Client: Which surface of the target does this binder cover?

Consultant: A largely helical face, plus neighbouring loops, of a DNA-binding phage zinc finger domain-containing protein from Klausavirus. All structures and outcomes here are computed, not measured.

Client: The target is: MEGMSNAATALMAAATVHQGRKTPPAAVKLLADSFKNWLDEQDNAWQRVHRVKCPTCSAAPGNVCRDTRDQAPMTHPHATRKATAK

The starting minibinder, our first parent sequence, is: SKSIEEIVSEMVRRIANTTDIREKARIFAETLKELIASRAGESSPEHEQFMMQNALEMFQEGKRIIGDEDLARFLDLIFDFMMQ

Folding the sequences together gives this model.
């Protein structure tokens, strides 16, 4: 799973930094690439789901889901929206 | 308008200047929060919080994957500072 691979990469970045030794310039680039890949993965996951209308709450593309009980904005979209977005 | 490489390079420099594991974790968490805010901050609070929550889950799950006790402690510290 790509999410597992990117998560493992970010954890390896934390492990590298934890060593506490001086990090050479080439390793800084690899670390930055790891952060970038993780950020891209999370942003892509968000964008992919929010580009479709939610079948549950009718949130338009670009708008967050709303809890159907109290209309509160939702950080994590409805499962039906995620299923539609593929 | 700092690039990700500039931000990470500064993080590495600051972490190398301390021997305190708590300070290293604080700097790491601060840096990741900055990167998340830069990516999602102009989109919405919910987008930013989505990415923050995913980061917290990553550190929690990382402890269960990694058998290294010292690294697990470091991930716990990062998690705690991310919550602040």

Binder His47 hydrogen-bonds to target Asp43 and Trp46, and binder Met51 meets target Leu39 and Gln42. Do His47 to Phe and Met51 to Asn compromise predicted binding?

Consultant: Yes, they compromise it. Phe47 keeps its neighbours but cannot hydrogen-bond, Asn51 misses target Leu39, and binder Arg39 loses its salt bridge to target Asp43. Leaving that acid without partners is probably costly.

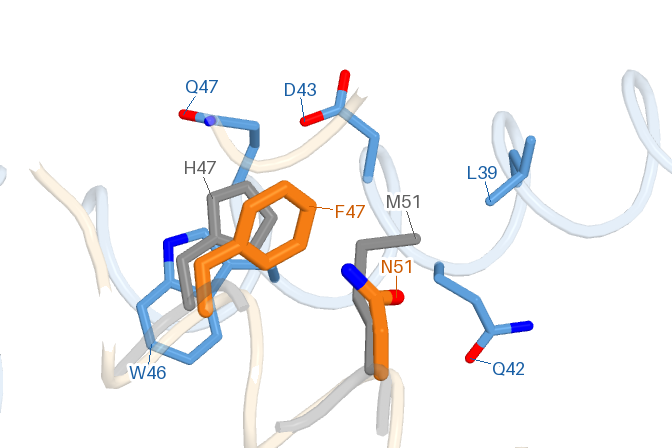
His47 to Phe and Met51 to Asn (old side chains gray, new orange), near target Leu39, Gln42, Asp43 and Trp46 (blue). Only one of the repeated predictions is pictured each time, with dashes for its possible hydrogen bonds; some don't hold up in repeat predictions, and the text doesn't count them.

Client: Binder Leu35 touches target Phe35 and Leu39; binder Glu46 touches target Val64, Pro73 and Thr75. What are Leu35 to Met and Glu46 to Arg likely to do to binding?

Consultant: Likely diminish it. Met35 lets go of target Leu39, and Arg46 trades target Thr75 for Trp46. Either looser packing or the reversed charge could be responsible.

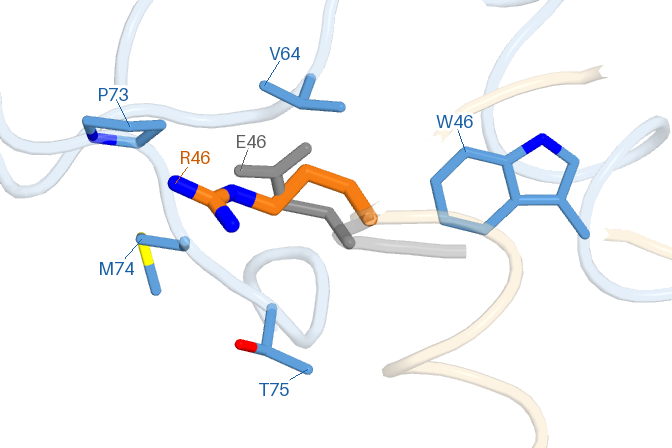
Glu46 to Arg, with target Trp46, Val64, Pro73 and Thr75.

Client: Binder Leu32 rests on target Phe35, and binder Phe50 on target Trp46 and His76. Estimate the effect of Leu32 to Phe with Phe50 to Tyr.

Consultant: Binding likely improves, so this becomes the parent sequence. Phe32 also reaches target Trp38, while Tyr50 keeps the same partners. Broader aromatic packing may help, though neither mutation is tested alone.

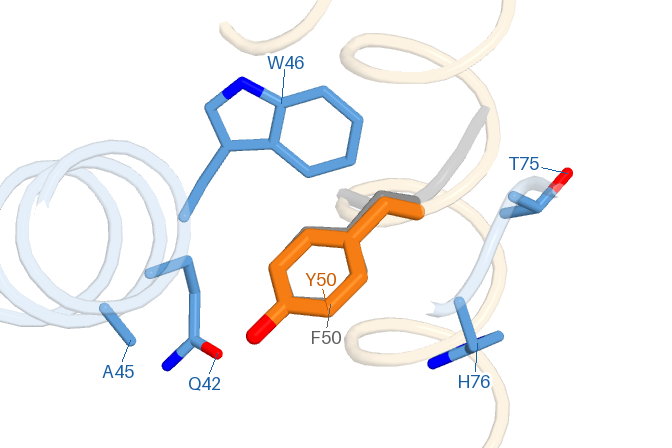
Phe50 to Tyr, with target Trp46 and His76.

Client: Binder Phe32 spans target Phe35 and Trp38, His47 bonds to target Asp43 and Trp46, and Gly62 grazes target Leu11. Explain what Phe32 to Leu, His47 to Lys and Gly62 to Ala do.

Consultant: They leave predicted binding about unchanged and aren't kept. Leu32 loses target Trp38, Ala62 meets target Ala7 and Leu11, and Lys47 replaces binder Arg39 in bridging to target Asp43. Gains and losses may cancel.

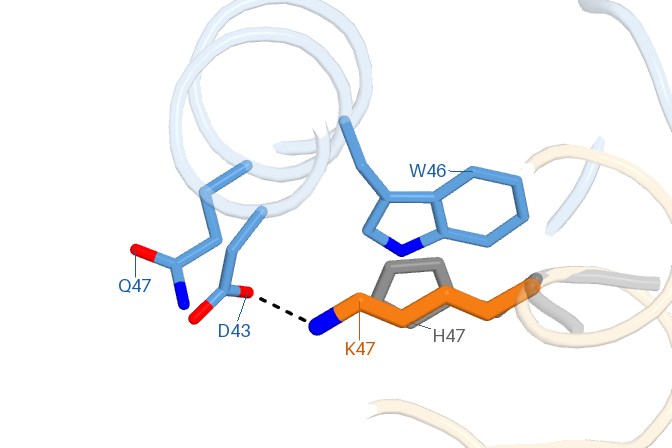
His47 to Lys, with target Asp43 and Trp46.

Client: Binder Val12 touches target Thr23 and Val28, Asn54 hydrogen-bonds to target Gln42, and Met58 touches target Ala10 and Trp38. Claim: Val12 to Trp, Asn54 to Gln and Met58 to Trp make a better binder. Agree?

Consultant: Disagree; it's predicted to bind far worse. Trp58 reaches target Leu31 and Phe35, and Gln54 bonds to the backbone of target Trp38, but the binder shifts and its first helix loses contacts. The tryptophans are probably too bulky.

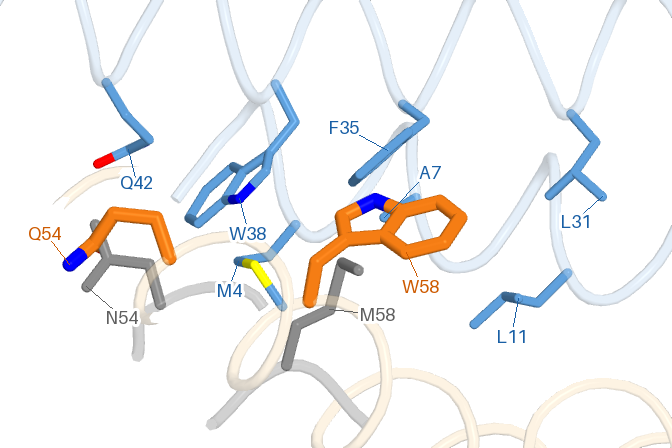
Met58 to Trp and Asn54 to Gln, with target Leu31, Phe35, Trp38 and Gln42.

Client: Binder Met51 lies against target Leu39 and Gln42, Asn54 bonds to that Gln42, and Leu71 covers target Ala14 and Ala15. I'm considering ordering Met51 to Glu, Asn54 to Asp and Leu71 to Val. Better or worse?

Consultant: Far worse; predicted binding drops steeply. Glu51 sits near target Asp43, where like charges probably repel. Asp54 loses the hydrogen bond, and the shorter Val71 misses target Ala14.

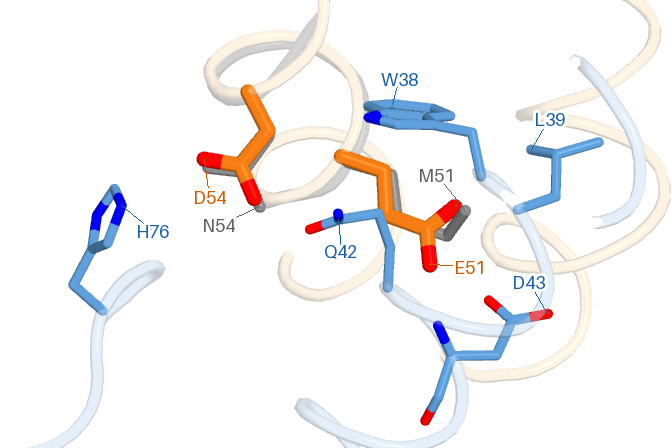
Met51 to Glu and Asn54 to Asp, with target Leu39, Gln42 and Asp43.

Client: Binder Ile4 contacts target Ala32 and Lys36, and binder Phe74 contacts target His18. Do Ile4 to Val and Phe74 to Tyr compromise binding?

Consultant: No, the variant is predicted to match the parent sequence, which stays. Val4 loses target Lys36, and Tyr74 only brushes target His18. Those contacts seem to matter little here.

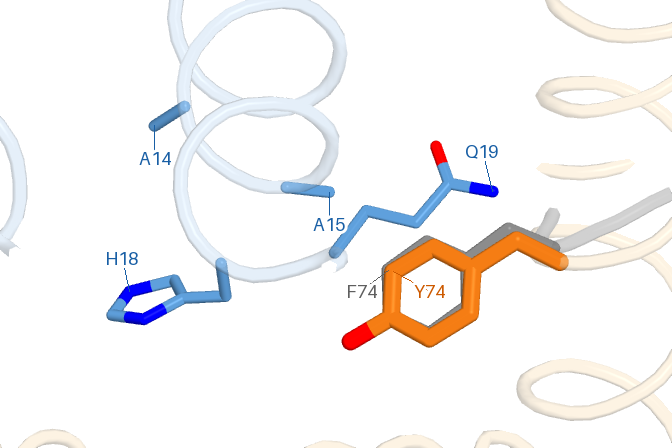
Phe74 to Tyr, with target Ala14, Ala15 and His18.

Client: Binder Ile21 touches target His18, Phe32 touches target Phe35 and Trp38, and Met51 touches target Leu39 and Gln42. What are Ile21 to Leu, Phe32 to Tyr and Met51 to Phe likely to do?

Consultant: Likely diminish binding. Leu21 hardly reaches its partner, and Tyr32 keeps its own. Phe51 adds target Trp38 and Asp43, but binder Arg39 loses contact with target Asp40 and Asp43, perhaps crowded out by the ring.

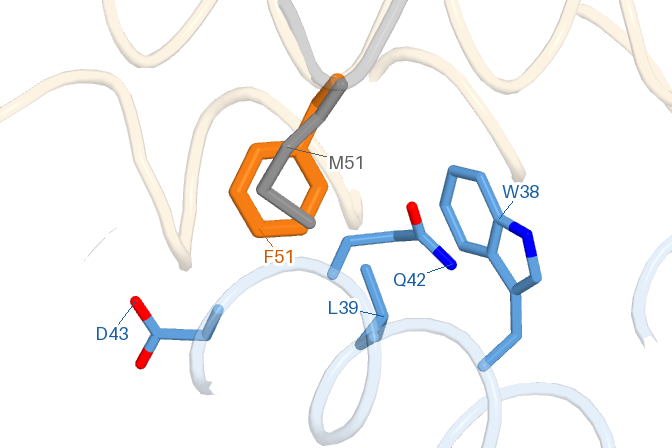
Met51 to Phe, with target Trp38, Leu39, Gln42 and Asp43.

Client: Binder Glu46 lies along target Val64 and Pro73 through Thr75; binder Tyr50 meets target Trp46 and His76. Estimate the effect of Glu46 to Trp with Tyr50 to Arg.

Consultant: It likely impairs binding. The new tryptophan misses target Met74, and Arg50 hydrogen-bonds to target His76 while binder Gln53 stops doing so. That swap may not repay losing tyrosine's ring.

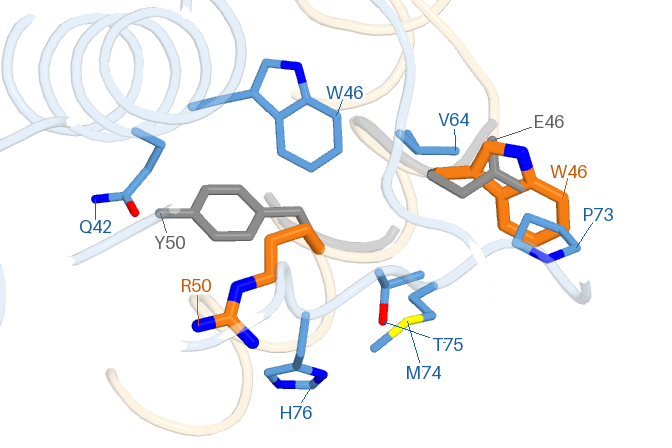
Glu46 to Trp and Tyr50 to Arg, with target Trp46, Val64, Met74 and His76.

Client: Binder Ala16 has no stable target contact, and binder Leu75 touches target Ala14. Explain what Ala16 to Asp and Leu75 to Tyr do.

Consultant: They enhance predicted binding and join the parent sequence. Asp16 hydrogen-bonds to the side chain and backbone of target Thr23. Tyr75 keeps target Ala14 and adds Leu11, bonding to its backbone. Both plausibly help by pairing with exposed polar groups.

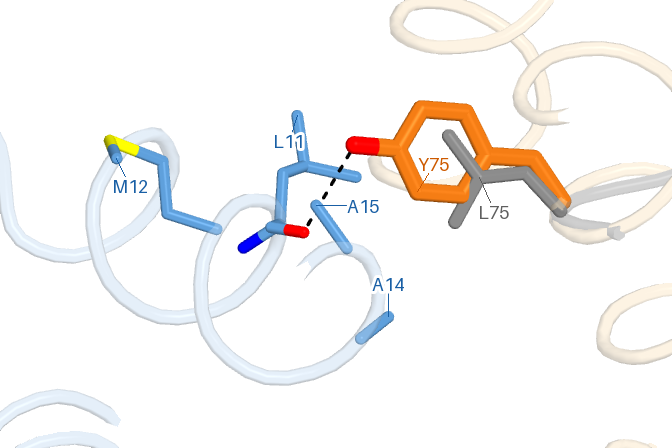
Leu75 to Tyr, with target Leu11 and Ala14.

Client: Binder Lys24 skims target Val17 and Gly20, and binder Ile78 skims target Ala14. Claim: Lys24 to Val with Ile78 to Leu binds better. Agree?

Consultant: Disagree; it's expected to bind worse. Val24 meets target His18, Leu78 has no lasting contact, and the binder shifts, taking its Phe28 off target Ala13 and Ala14. Lightly touching residues may still help position the helices.

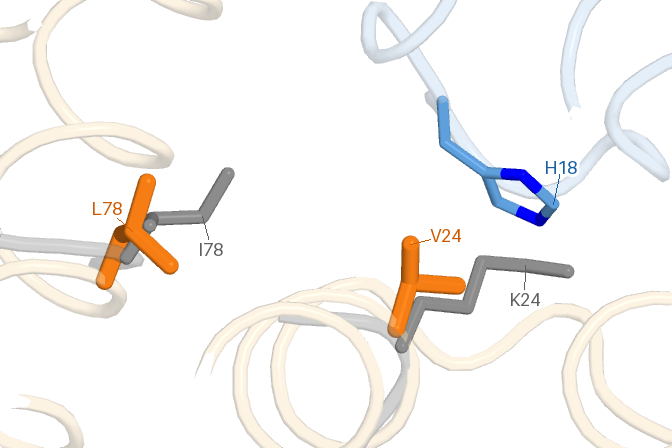
Lys24 to Val and Ile78 to Leu near target His18, with the old binder laid onto the new pose.

Client: Binder Lys24 has only those light contacts, while Tyr50 rests against target Trp46, Thr75 and His76. Would an order of Lys24 to Leu with Tyr50 to Val bind better or worse?

Consultant: Far worse, by prediction. Leu24 just grazes target Ala14, Val50 loses target His76, and the binder moves, its Val8 leaving target Leu31 and Phe35. Valine is probably too small, though both steps replacing Lys24 shift the binder.

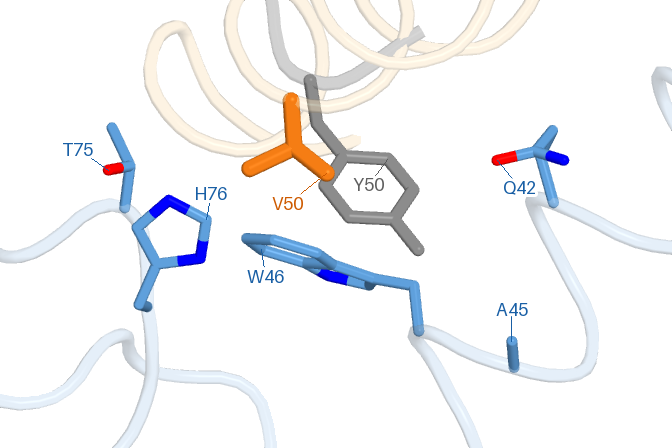
Tyr50 to Val, with target Trp46, Thr75 and His76.

Client: Binder Phe32 covers target Phe35 and Trp38; binder Glu46 follows target Val64 and Pro73 through Thr75. Do Phe32 to Asn and Glu46 to Ile compromise predicted binding?

Consultant: Yes, severely. Asn32 loses target Trp38, and Ile46 trades target Met74 and Thr75 for Trp46. Leucine at 32 also lost that contact in a neutral step, so asparagine's polarity or the isoleucine is the likelier cause.

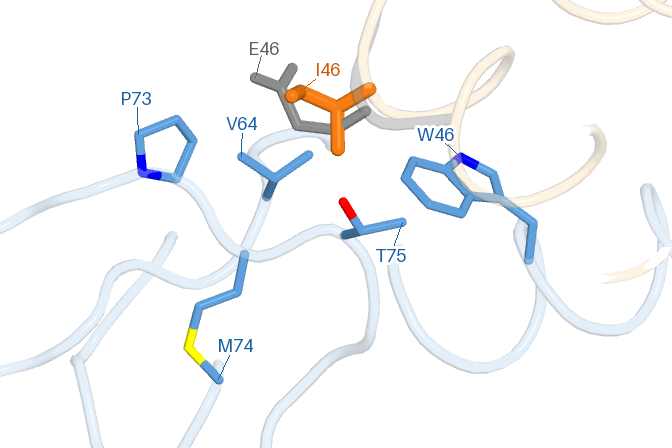
Glu46 to Ile, with target Trp46, Val64, Met74 and Thr75.

Client: Binder His47 bonds to target Asp43 and Trp46, and Met51 touches target Leu39 and Gln42. What are His47 to Lys and Met51 to Ile likely to do?

Consultant: Likely nothing, so the parent sequence stands. Lys47 forms a salt bridge with target Asp43, and Ile51 exchanges target Leu39 for Trp38. These look like even trades.

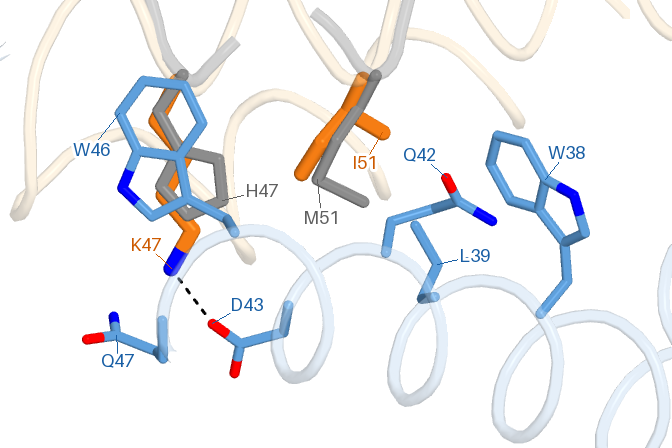
His47 to Lys and Met51 to Ile, with target Trp38, Leu39 and Asp43.

Client: Binder Glu46 reaches target Pro73 through Thr75, Ala55 touches target Trp38, and Tyr75 bonds to target Leu11's backbone. Estimate the effect of Glu46 to Asp, Ala55 to Ser and Tyr75 to Phe.

Consultant: They likely impair binding. Ser55 gains a hydrogen bond to target Trp38, but Asp46 falls short of that loop stretch, and Phe75 lacks the bonding hydroxyl. Charge alone may not suffice at binder position 46.

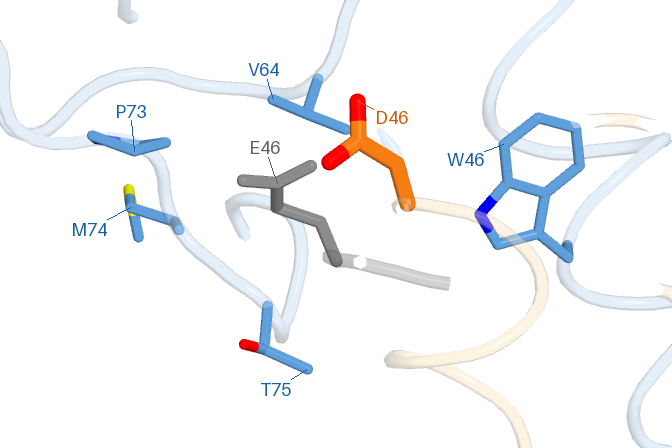
Glu46 to Asp, with target Trp46, Val64, Pro73 and Thr75.

Client: Binder Thr19 has no lasting contact, His47 bonds to target Asp43 and Trp46, and Gln53 bonds to target His76. Explain what Thr19 to Asp, His47 to Lys and Gln53 to Asp do.

Consultant: They enhance predicted binding and are carried forward. Asp19 forms a salt bridge with target Arg21, Lys47 forms one with target Asp43, and Asp53 retains the hydrogen bond. Lys47 also appeared in neutral steps, so the aspartates may matter more.

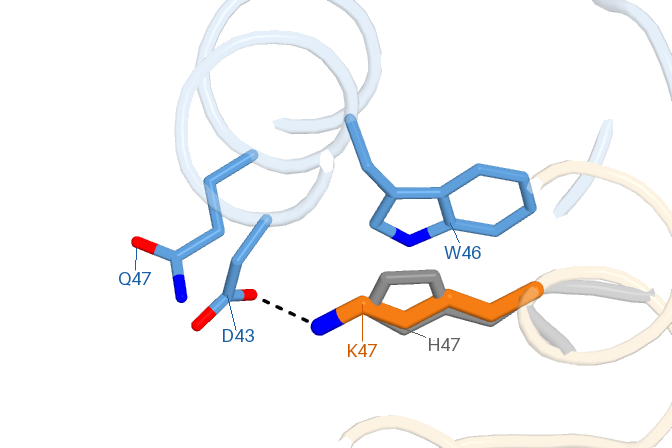
His47 to Lys, with target Asp43, Trp46 and Gln47.

Client: Binder Ser9 brushes target Val28, Phe28 nestles among target Ala14, Val17, Leu31 and Phe35, and Gln49 touches target Thr75. Claim: Ser9 to Met, Phe28 to Gln and Gln49 to Pro bind better. Agree?

Consultant: Disagree; predicted binding is far worse. Met9 and Pro49 keep their neighbours, but Gln28 touches only target Ala15. Vacating that hydrophobic patch probably hurts, and proline may distort the helix.

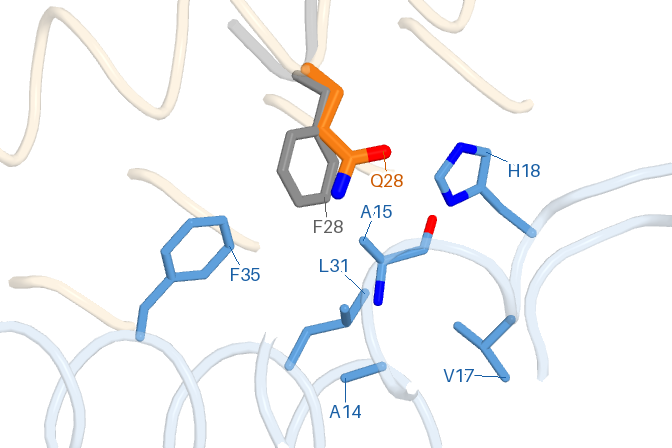
Phe28 to Gln, with target Ala14, Ala15, Val17, Leu31 and Phe35.

Client: Binder Glu5 sits near like-charged target Asp33, and Asp16 touches target Arg21 and bonds to Thr23. If I order Glu5 to Asp with Asp16 to Pro, is binding better or worse?

Consultant: Far worse in the prediction. Asp5 has no stable contact, Pro16 loses the hydrogen bonds, and binder Val8 leaves target Leu31 and Phe35. Proline probably disturbs this helix too.

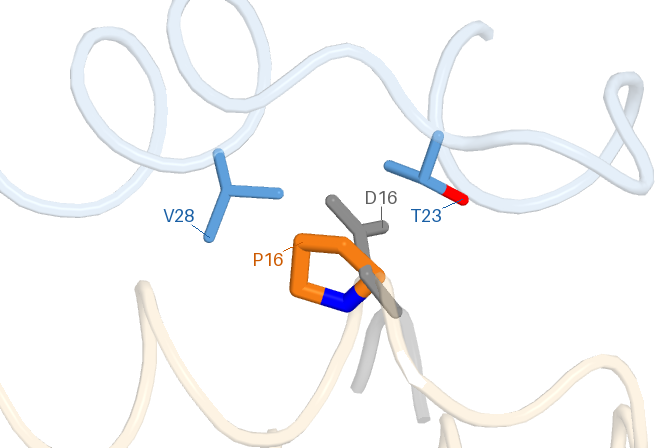
Asp16 to Pro near target Thr23 and Val28, with the old binder laid onto the new pose.

Client: Binder Gln49 touches target Thr75, and Phe74 touches target Ala14, Val17 and His18. Do Gln49 to His and Phe74 to Tyr compromise predicted binding?

Consultant: Yes, they do. His49 keeps its partner, while Tyr74 retains only target His18. Tyr74 appeared in a neutral step earlier, so either phenylalanine now has more to lose or His49 is responsible.

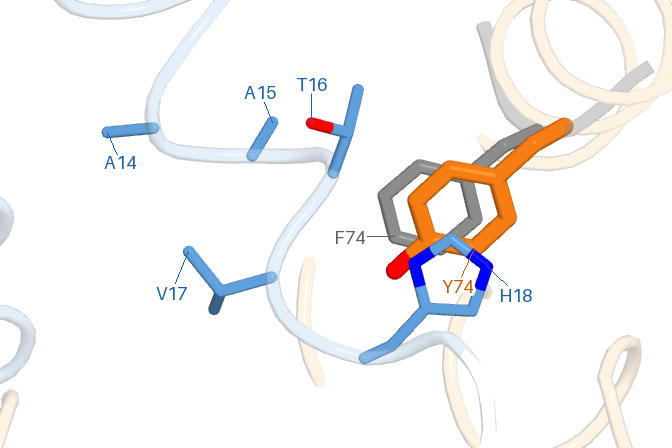
Phe74 to Tyr, with target Ala14, Val17 and His18.

Client: Which design is best overall?

Consultant: The current parent sequence, predicted to bind far better than the start, with a confidently modelled interface. It carries Ala16 to Asp, Thr19 to Asp, Leu32 to Phe, His47 to Lys, Phe50 to Tyr, Gln53 to Asp and Leu75 to Tyr: SKSIEEIVSEMVRRIDNTDDIREKARIFAETFKELIASRAGESSPEKEQYMMDNALEMFQEGKRIIGDEDLARFYDLIFDFMMQ

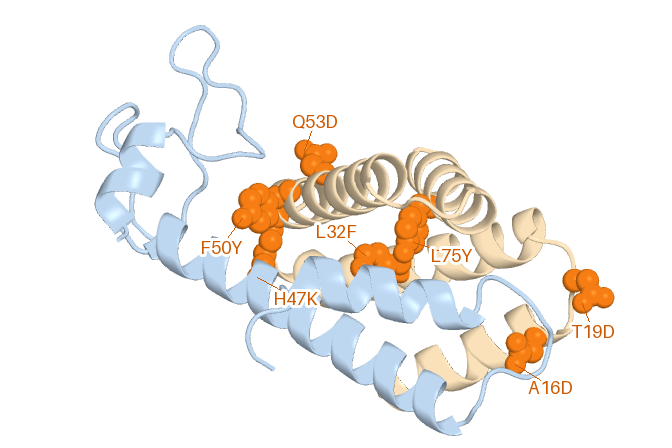
The final complex, target pale blue and binder pale orange, with side chains that differ from the start as orange spheres.

Client: What does this target want from a binder?

Consultant: The predictions favor a hydrophobic centre, with binder Val8, Phe28, Phe32 and Met58 covering target Leu31, Phe35 and Trp38, and Tyr50 against target Trp46 and His76.

Around it, they favor matched polar groups: binder Asp16 at target Thr23, Asp19 at target Arg21, Arg39 and Lys47 at target Asp43, Asp53 at target His76, and Tyr75 at target Leu11's backbone. Every variant replacing binder Glu46 or Lys24 fares worse, and position 51 seems to suit a medium-sized nonpolar side chain.

Mutations came in groups, so individual roles remain inferences. Still, the predictions argue against polar residues at binder positions 28 and 32, tryptophans at 12 and 58, an acid at 51, and prolines within the helices.